Our target was a ubiquitin-like domain-containing protein from Adineta steineri, or possibly one domain of it: MIKVWFQRNQNIPTKTSINPDADIDDLKQKIFDTTDVEQYQTMYNGIILKPSAKIPQDTTDDMPIVFTKIDIVPPSGKPKKFN

Our starting binder was this nanobody: EVQLVESGGGVVQPGRSLRLSCAASGFTSDNGVDHWVRQAPGKGLEWIGNIYDPDDIYYNPSLKSLVTISRDDSTNTLYLQMNSLRAEDTAIYYCARVAFDPELGTILIYWGKGTLVTVSS

Predicted starting complex, target first:
Amino acid sequence: MIKVWFQRNQNIPTKTSINPDADIDDLKQKIFDTTDVEQYQTMYNGIILKPSAKIPQDTTDDMPIVFTKIDIVPPSGKPKKFN
Amino acid sequence: EVQLVESGGGVVQPGRSLRLSCAASGFTSDNGVDHWVRQAPGKGLEWIGNIYDPDDIYYNPSLKSLVTISRDDSTNTLYLQMNSLRAEDTAIYYCARVAFDPELGTILIYWGKGTLVTVSS
Repeated sequence: MIKVWFQRNQNIPTKTSINPDADIDDLKQKIFDTTDVEQYQTMYNGIILKPSAKIPQDTTDDMPIVFTKIDIVPPSGKPKKFN
Repeated sequence: EVQLVESGGGVVQPGRSLRLSCAASGFTSDNGVDHWVRQAPGKGLEWIGNIYDPDDIYYNPSLKSLVTISRDDSTNTLYLQMNSLRAEDTAIYYCARVAFDPELGTILIYWGKGTLVTVSS
């Protein structure tokens, strides 16, 4: 088991233990409800991590894995008419 | 200048297939996640899926059998293949890229202008 520091949006960082062979998807499944797991973007040290990426093993409370829920509302503008 | 431009929309008969393209330009990093999203008339946004790379492609479960997302990194072009189109697939289709901006220290979402697909007999 390895210690992993993570942060959801703007919340205070917290830690959990996970199998050292786990990937980012495994971590997401552990800490989120299954219905919105895909909505969270994962970032560590300025790099967006894909779900199959290896979990960084050097996380701290000052440098956690950050999960940010993605807002998918398009920018304001005139929608095109469908005719 | 950072830009996403969709193309390939138009009028198509039910049961046919259509491939949409999204050309990306002006990005200085290839570390990002590309999404397809659509909006039908009078409805909210519907997420279609995203792609990190060829090994990490994710779909809305209700659309998974009808769509395929791919990306050609050599041309910086994102694709959406849609099959067996139905009238309810009529929508404006948007591509979006989620990327980290190191100067701002935040994730930004870049949107295309949208391309209209009309499925009509």

At the site, the binder's CDR1 and CDR2 met a target loop running from Ile48 to Ser52. CDR3 covered the target's strand residues Gln41 and Met43 and reached Ile70, while the framework lay against target Ile72 through Pro75. Numbering is sequential along each chain and follows no antibody scheme. Every structure and outcome here was computed, and none was measured.

## Trial 1: position 109

With p.Ile109Leu in the binder, the complex was predicted to be about as stable as before. This CDR3 side chain moved from target Ile70 to Ile72 as the pose shifted, apparently an even trade of hydrophobic contacts. We kept the starting design.

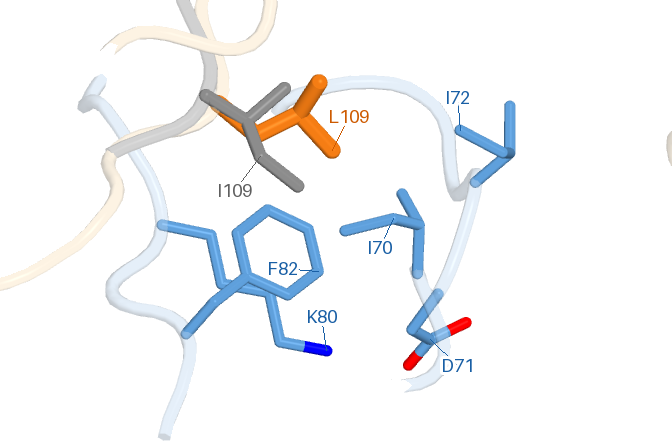
Binder p.Ile109Leu near target Ile70 and Ile72, with the old side chain gray, the new one orange and target residues blue. Each close-up shows one of several predicted models, with close polar atoms joined by dashes; the description keeps to bonds found in a majority of the models.

## Trial 2: position 100

Carrying p.Phe100Ile, the binder was expected to track the starting design closely. In CDR3, phenylalanine had touched target Met43 and Gly46, and isoleucine touched Met43 and Ile48. The pose shifted, bringing binder Trp47 onto target Glu38 and binder Ile107 off target Gln41. These exchanges seemed to balance, and Phe100 stayed.

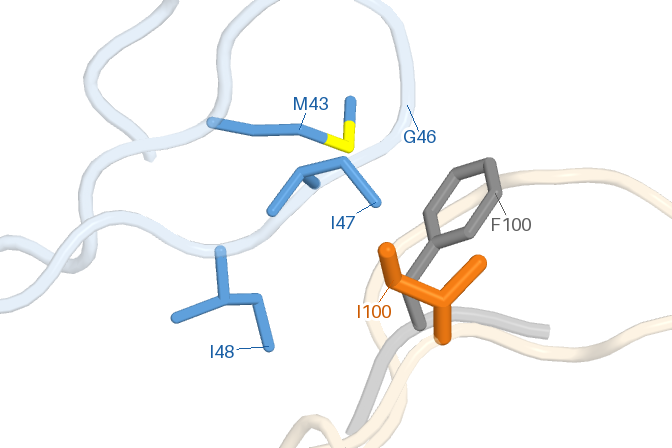
Binder p.Phe100Ile beside target Met43, Gly46 and Ile48.

## Trial 3: positions 52 and 98

The bottom line on p.Tyr52Gln with p.Val98Leu was far poorer predicted binding. Binder Tyr52 had rested on target Lys50 and Pro51, and binder Val98 on target Gln41. The variant could not be placed reliably, so we can only speculate that losing the ring or enlarging residue 98 spoiled the fit.

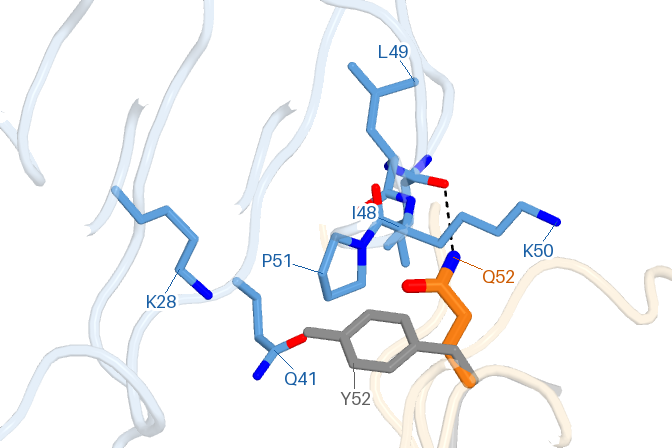
Binder p.Tyr52Gln with target Lys50 and Pro51.

## Trial 4: positions 31 and 52

The pair p.Asn31Trp and p.Tyr52Gln was computed to be strongly affinity-reducing. In CDR1, Asn31 had hydrogen-bonded to the backbone of target Ile48, a role that bulky tryptophan might struggle to fill. Again no trustworthy pose emerged. The shared loss of binder Tyr52 cast suspicion on that mutation, though neither trial isolated it.

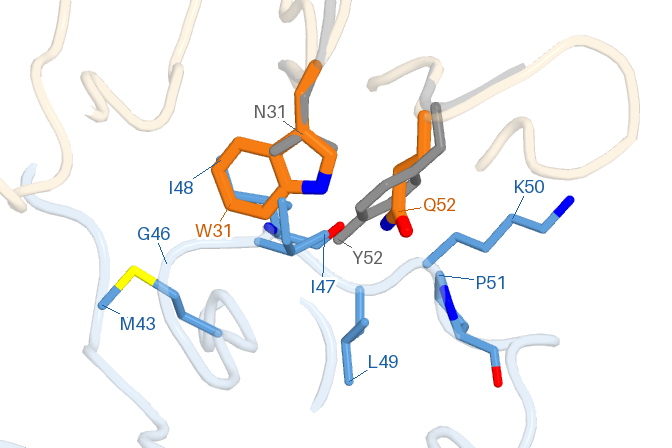
Binder p.Asn31Trp and p.Tyr52Gln, laid onto the earlier pose, near target Ile48, Lys50 and Pro51.

## Trial 5: positions 58 and 109

Once the binder acquired p.Tyr58Ser and p.Ile109Thr, the modelled complex was more stable. In CDR2, Tyr58 had leaned on target Pro51, whereas serine hydrogen-bonded to Glu38 in a target helix. Binder Thr109 still touched target Ile70. In the shifted pose, binder His35 hydrogen-bonded to target Gln41 and met Ile70, while binder Val33 replaced Ile107 against Gln41. The new polar contacts may have helped, but neither mutation could be credited alone. We carried both forward.

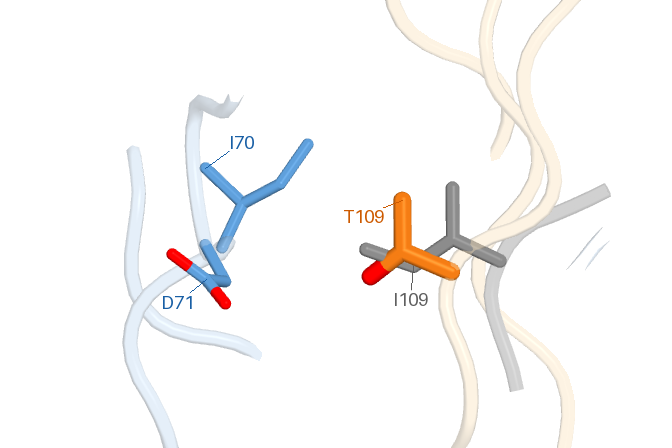
Binder p.Ile109Thr beside target Ile70 and Asp71.

## Trial 6: positions 104 and 110

With p.Leu104Asn and p.Tyr110Ala included, the binder was predicted to underperform the best design so far. These CDR3 residues had touched Lys81 and Pro79, respectively, in the target's tail, and neither replacement held a contact. Binder Val33 also left target Gln41, so reduced packing was a plausible cause.

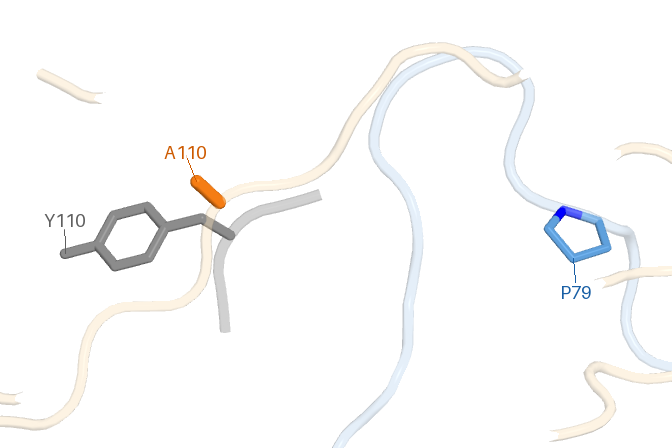
Binder p.Tyr110Ala with target Pro79.

## Trial 7: position 56

For p.Asp56Asn, the bottom line was improved predicted binding. Both versions of this CDR2 residue lay against target Lys50 and Pro51 and hydrogen-bonded to the backbone and side chain of Ser52. Some packing actually disappeared, so the contacts did not explain the gain. Perhaps a neutral amide was cheaper to remove from water than a carboxylate. Asn56 joined the best design so far.

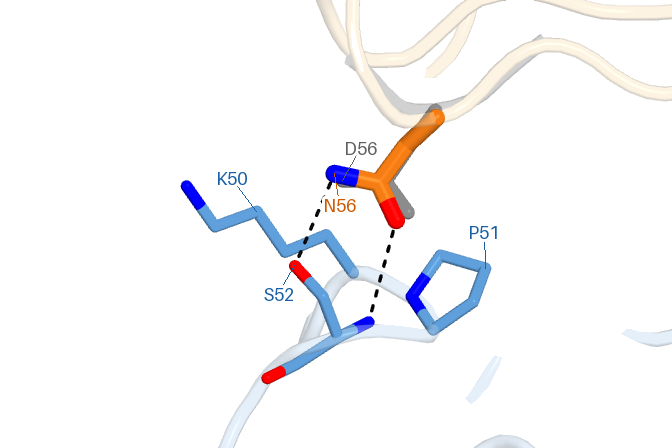
Binder p.Asp56Asn at target Lys50, Pro51 and Ser52.

## Trial 8: positions 108 and 109

The prediction marked p.Leu108Pro with p.Thr109Val as affinity-reducing. Both CDR3 positions lost contact with target Asn83, including a backbone hydrogen bond from residue 109, and valine only grazed Ile70 and Asp71. The pose moved, and binder His35 left target Gln41 and Ile70. Proline's rigidity or the missing threonine hydroxyl could have been responsible.

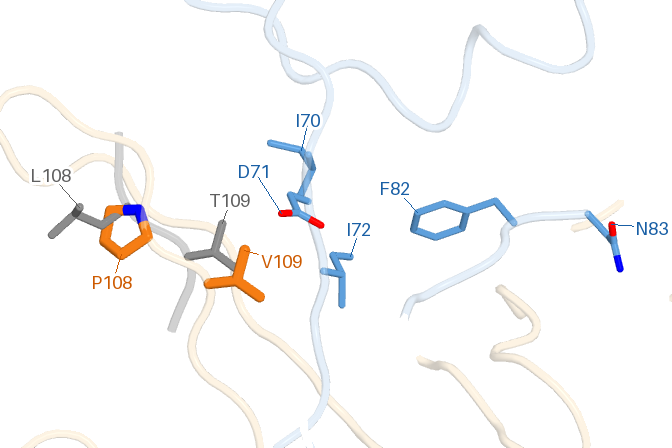
Binder p.Leu108Pro and p.Thr109Val near target Ile70, Asp71 and Asn83.

## Trial 9: positions 56 and 108

Given p.Asn56Asp and p.Leu108Asn, the complex was predicted to be far less stable. Binder Asp56 kept its bonds to target Ser52, but Asn108 let go of target Asn83. Hydrogen bonds from binder His35 to target Gln41 and binder Asn50 to target Glu38 also vanished. Undoing trial 7 probably explained part of the drop.

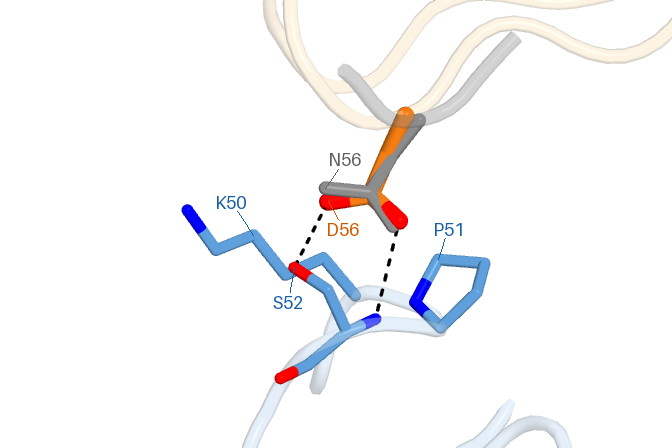
Binder p.Asn56Asp beside target Lys50, Pro51 and Ser52.

## Trial 10: position 108

With p.Leu108Ser alone, the binder was expected to stay level with the best design so far. Serine gave up leucine's contact with target Asn83, suggesting that this touch on the end of the chain was worth little. We retained Leu108.

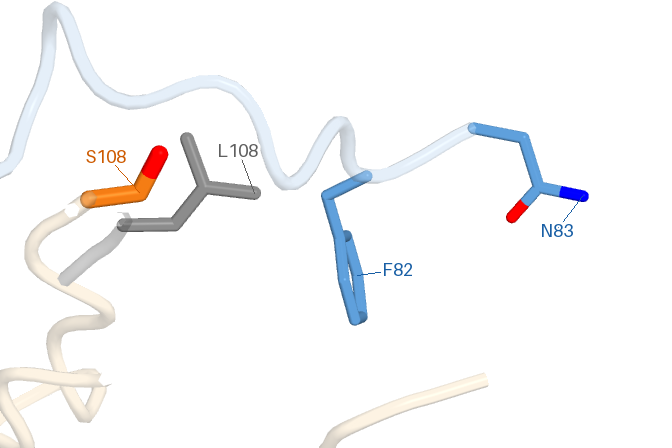
Binder p.Leu108Ser near target Phe82 and Asn83.

## Trial 11: positions 35 and 56

The verdict on p.His35Ile with p.Asn56Ile was much poorer computed binding. In CDR1, Ile35 lost histidine's contacts with target Gln41 and Ile70. Binder Ile56 touched only target Lys50, with no bonds to Ser52, and binder Ser58 left target Glu38. Isoleucine's side chain cannot hydrogen-bond, which probably mattered at one or both positions.

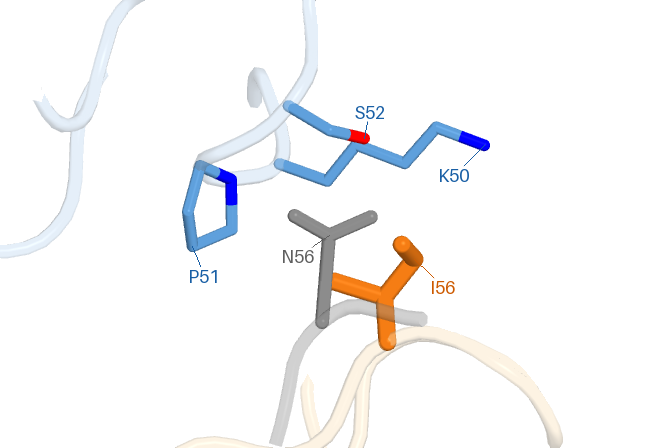
Binder p.Asn56Ile with target Lys50, Pro51 and Ser52.

## Trial 12: positions 58 and 99

Together, p.Ser58Arg and p.Ala99Leu were modelled as affinity-enhancing. Where serine had hydrogen-bonded to target Glu38, the long, positive arginine formed salt bridges with Asp25 and Glu38 and lay against Pro51. Binder residue 99, in CDR3, only brushed target Ile48 before and after. Charge pairing was an attractive explanation, although arginine was never tested alone. Both mutations went forward.

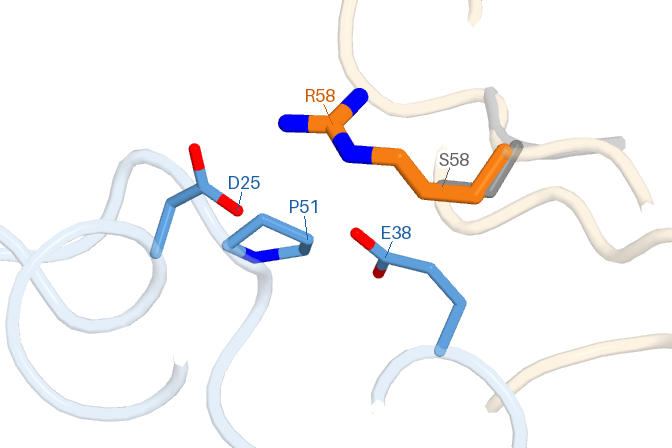
Binder p.Ser58Arg among target Asp25, Glu38 and Pro51.

## Trial 13: positions 56 and 107

When the binder took on p.Asn56Asp and p.Ile107Pro, the predicted complex was less stable. In CDR3, Pro107 kept isoleucine's contact with target Met43 and added Thr68, while binder Asp56 still bonded to target Ser52. No lost contact explained the decline, but the returning charge or a stiffer loop might have.

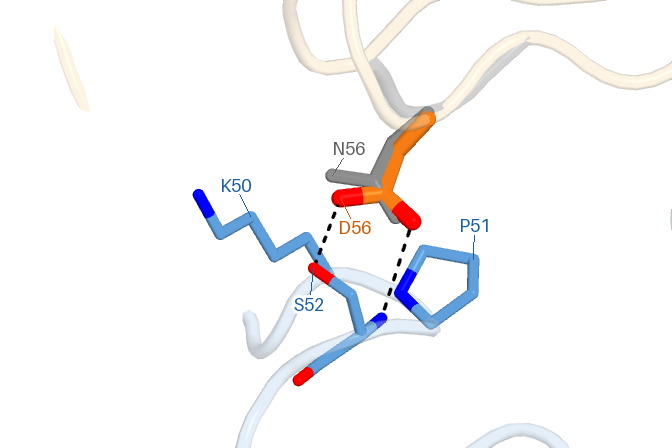
Binder p.Asn56Asp near target Lys50, Pro51 and Ser52.

## Trial 14: positions 56 and 108

Bearing p.Asn56Asp and p.Leu108Phe, the binder was expected to trail the best design so far. By now, binder residue 108 had no lasting target contact as either leucine or phenylalanine. Aspartate preserved the bonds to target Ser52, yet trial 7 made it the likelier cause.

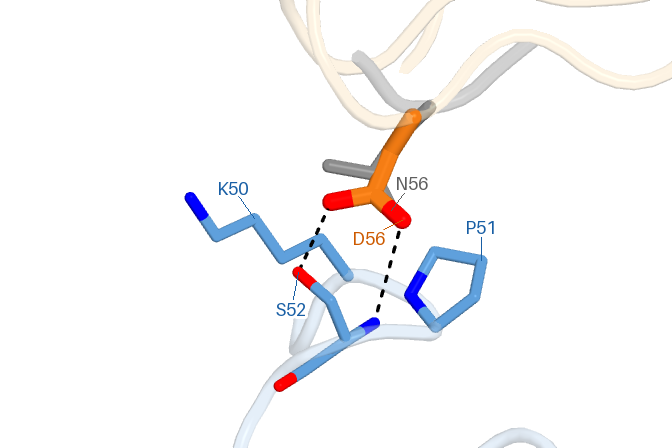
Binder p.Asn56Asp alongside target Lys50 through Ser52.

## Trial 15: positions 56 and 104

For p.Asn56Val with p.Leu104Glu, the upshot was poorer predicted binding. Valine stayed against target Lys50 and Pro51 but lost the hydrogen bonds to Ser52, a plausible cost. Binder residue 104, previously free of the target, gained only a glancing contact with Lys81.

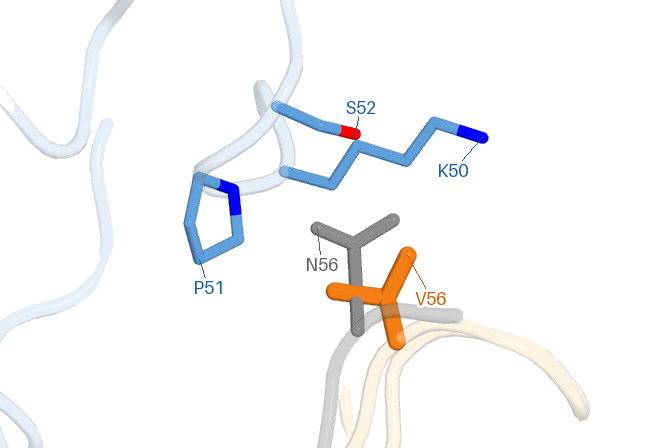
Binder p.Asn56Val beside target Lys50, Pro51 and Ser52.

## Trial 16: positions 56 and 104

The combination of p.Asn56Asp and p.Leu104Ile was computed to be affinity-reducing. Neither side chain at binder position 104 engaged the target, and Asp56 again bonded to target Ser52. Binder Tyr52 and Tyr110 even gained contacts, with target Ile48 and Lys81 respectively. The result fitted a penalty for aspartate that contacts alone did not reveal.

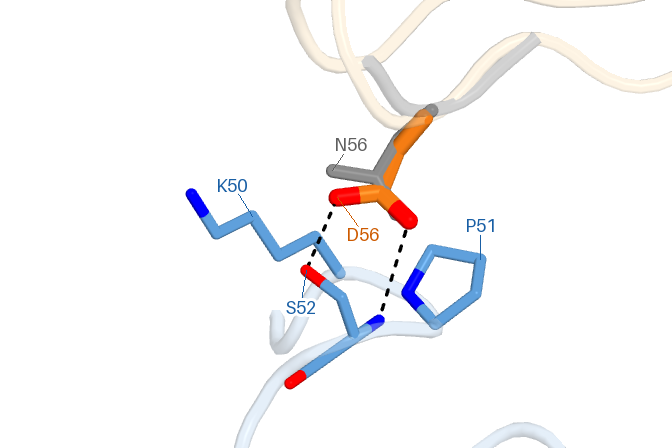
Binder p.Asn56Asp with target Lys50, Pro51 and Ser52.

## Trial 17: position 109

With p.Thr109Val, the modelled complex was less stable. Threonine had by now only skimmed target Ile70, whereas valine pressed on Ile70 and Phe82 and made a backbone hydrogen bond with Lys80. However, binder His35 lost target Gln41 and Ile70, and binder Trp47 lost target Gln39, just as in trial 8. New contacts with the tail apparently could not repay those losses.

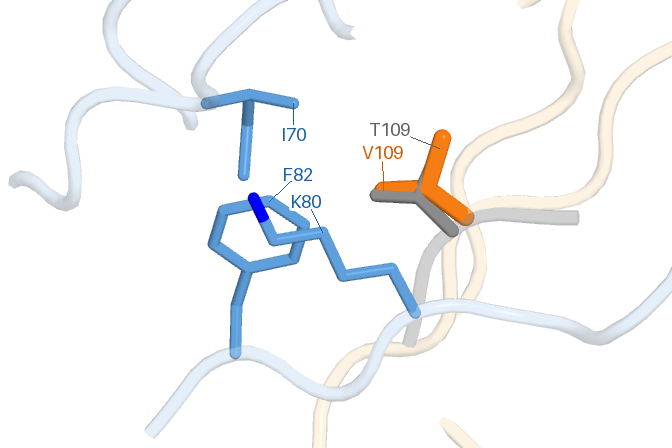
Binder p.Thr109Val near target Ile70, Lys80 and Phe82.

## Trial 18: positions 31 and 100

With p.Asn31Met and p.Phe100His included, the binder was predicted to fall far behind the best design so far. Binder His100 kept target Met43 and Gly46, adding contact with Ile48 and a hydrogen bond to the Gly46 backbone. Binder Met31 lost asparagine's packing and backbone bond with target Ile48, and framework Tyr94 left target Pro75. Losing Asn31 was a plausible cause, though it was not isolated.

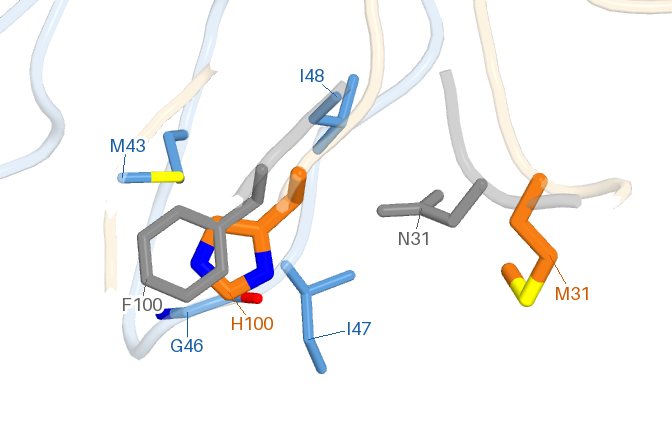
Binder p.Asn31Met and p.Phe100His with target Met43, Gly46 and Ile48.

## The resulting design

The best design overall came from trial 12: EVQLVESGGGVVQPGRSLRLSCAASGFTSDNGVDHWVRQAPGKGLEWIGNIYDPDNIRYNPSLKSLVTISRDDSTNTLYLQMNSLRAEDTAIYYCARVLFDPELGTILTYWGKGTLVTVSS

It carried p.Asp56Asn, p.Tyr58Arg, p.Ala99Leu and p.Ile109Thr. Its predicted binding was far better than the starting design's, with moderate confidence in the interface.

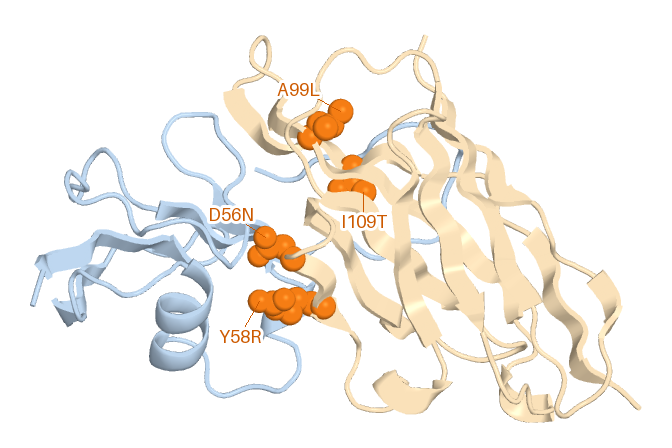
The final complex, with the target pale blue, the binder pale orange and side chains that differ from the start as orange spheres.

So what did this target want? In CDR2, the predictions favored a neutral hydrogen-bonding asparagine at 56 facing target Ser52, the one gain traced to a single mutation. They also favored designs with arginine at 58 reaching target Asp25 and Glu38, and an aromatic ring at 52 on target Lys50 and Pro51. Binder Asp53, never varied, supplied a salt bridge to that lysine.

Elsewhere, the favored design had binder Asn31 bonding to the backbone of target Ile48, binder His35 bonding to target Gln41, and a small polar threonine at 109. Hydrophobic binder Phe100 and Ile107 covered target Met43, while framework Val37, Leu45, Tyr94 and Trp111 lined the target stretch from Ile70 to Pro75.

The predictions argued against aspartate at binder position 56 and valine at 109. Less directly, through paired mutations, they also disfavored replacing binder Tyr52 with glutamine, or exchanging the hydrogen-bonding side chains at 31, 35 and 56 for hydrophobic ones.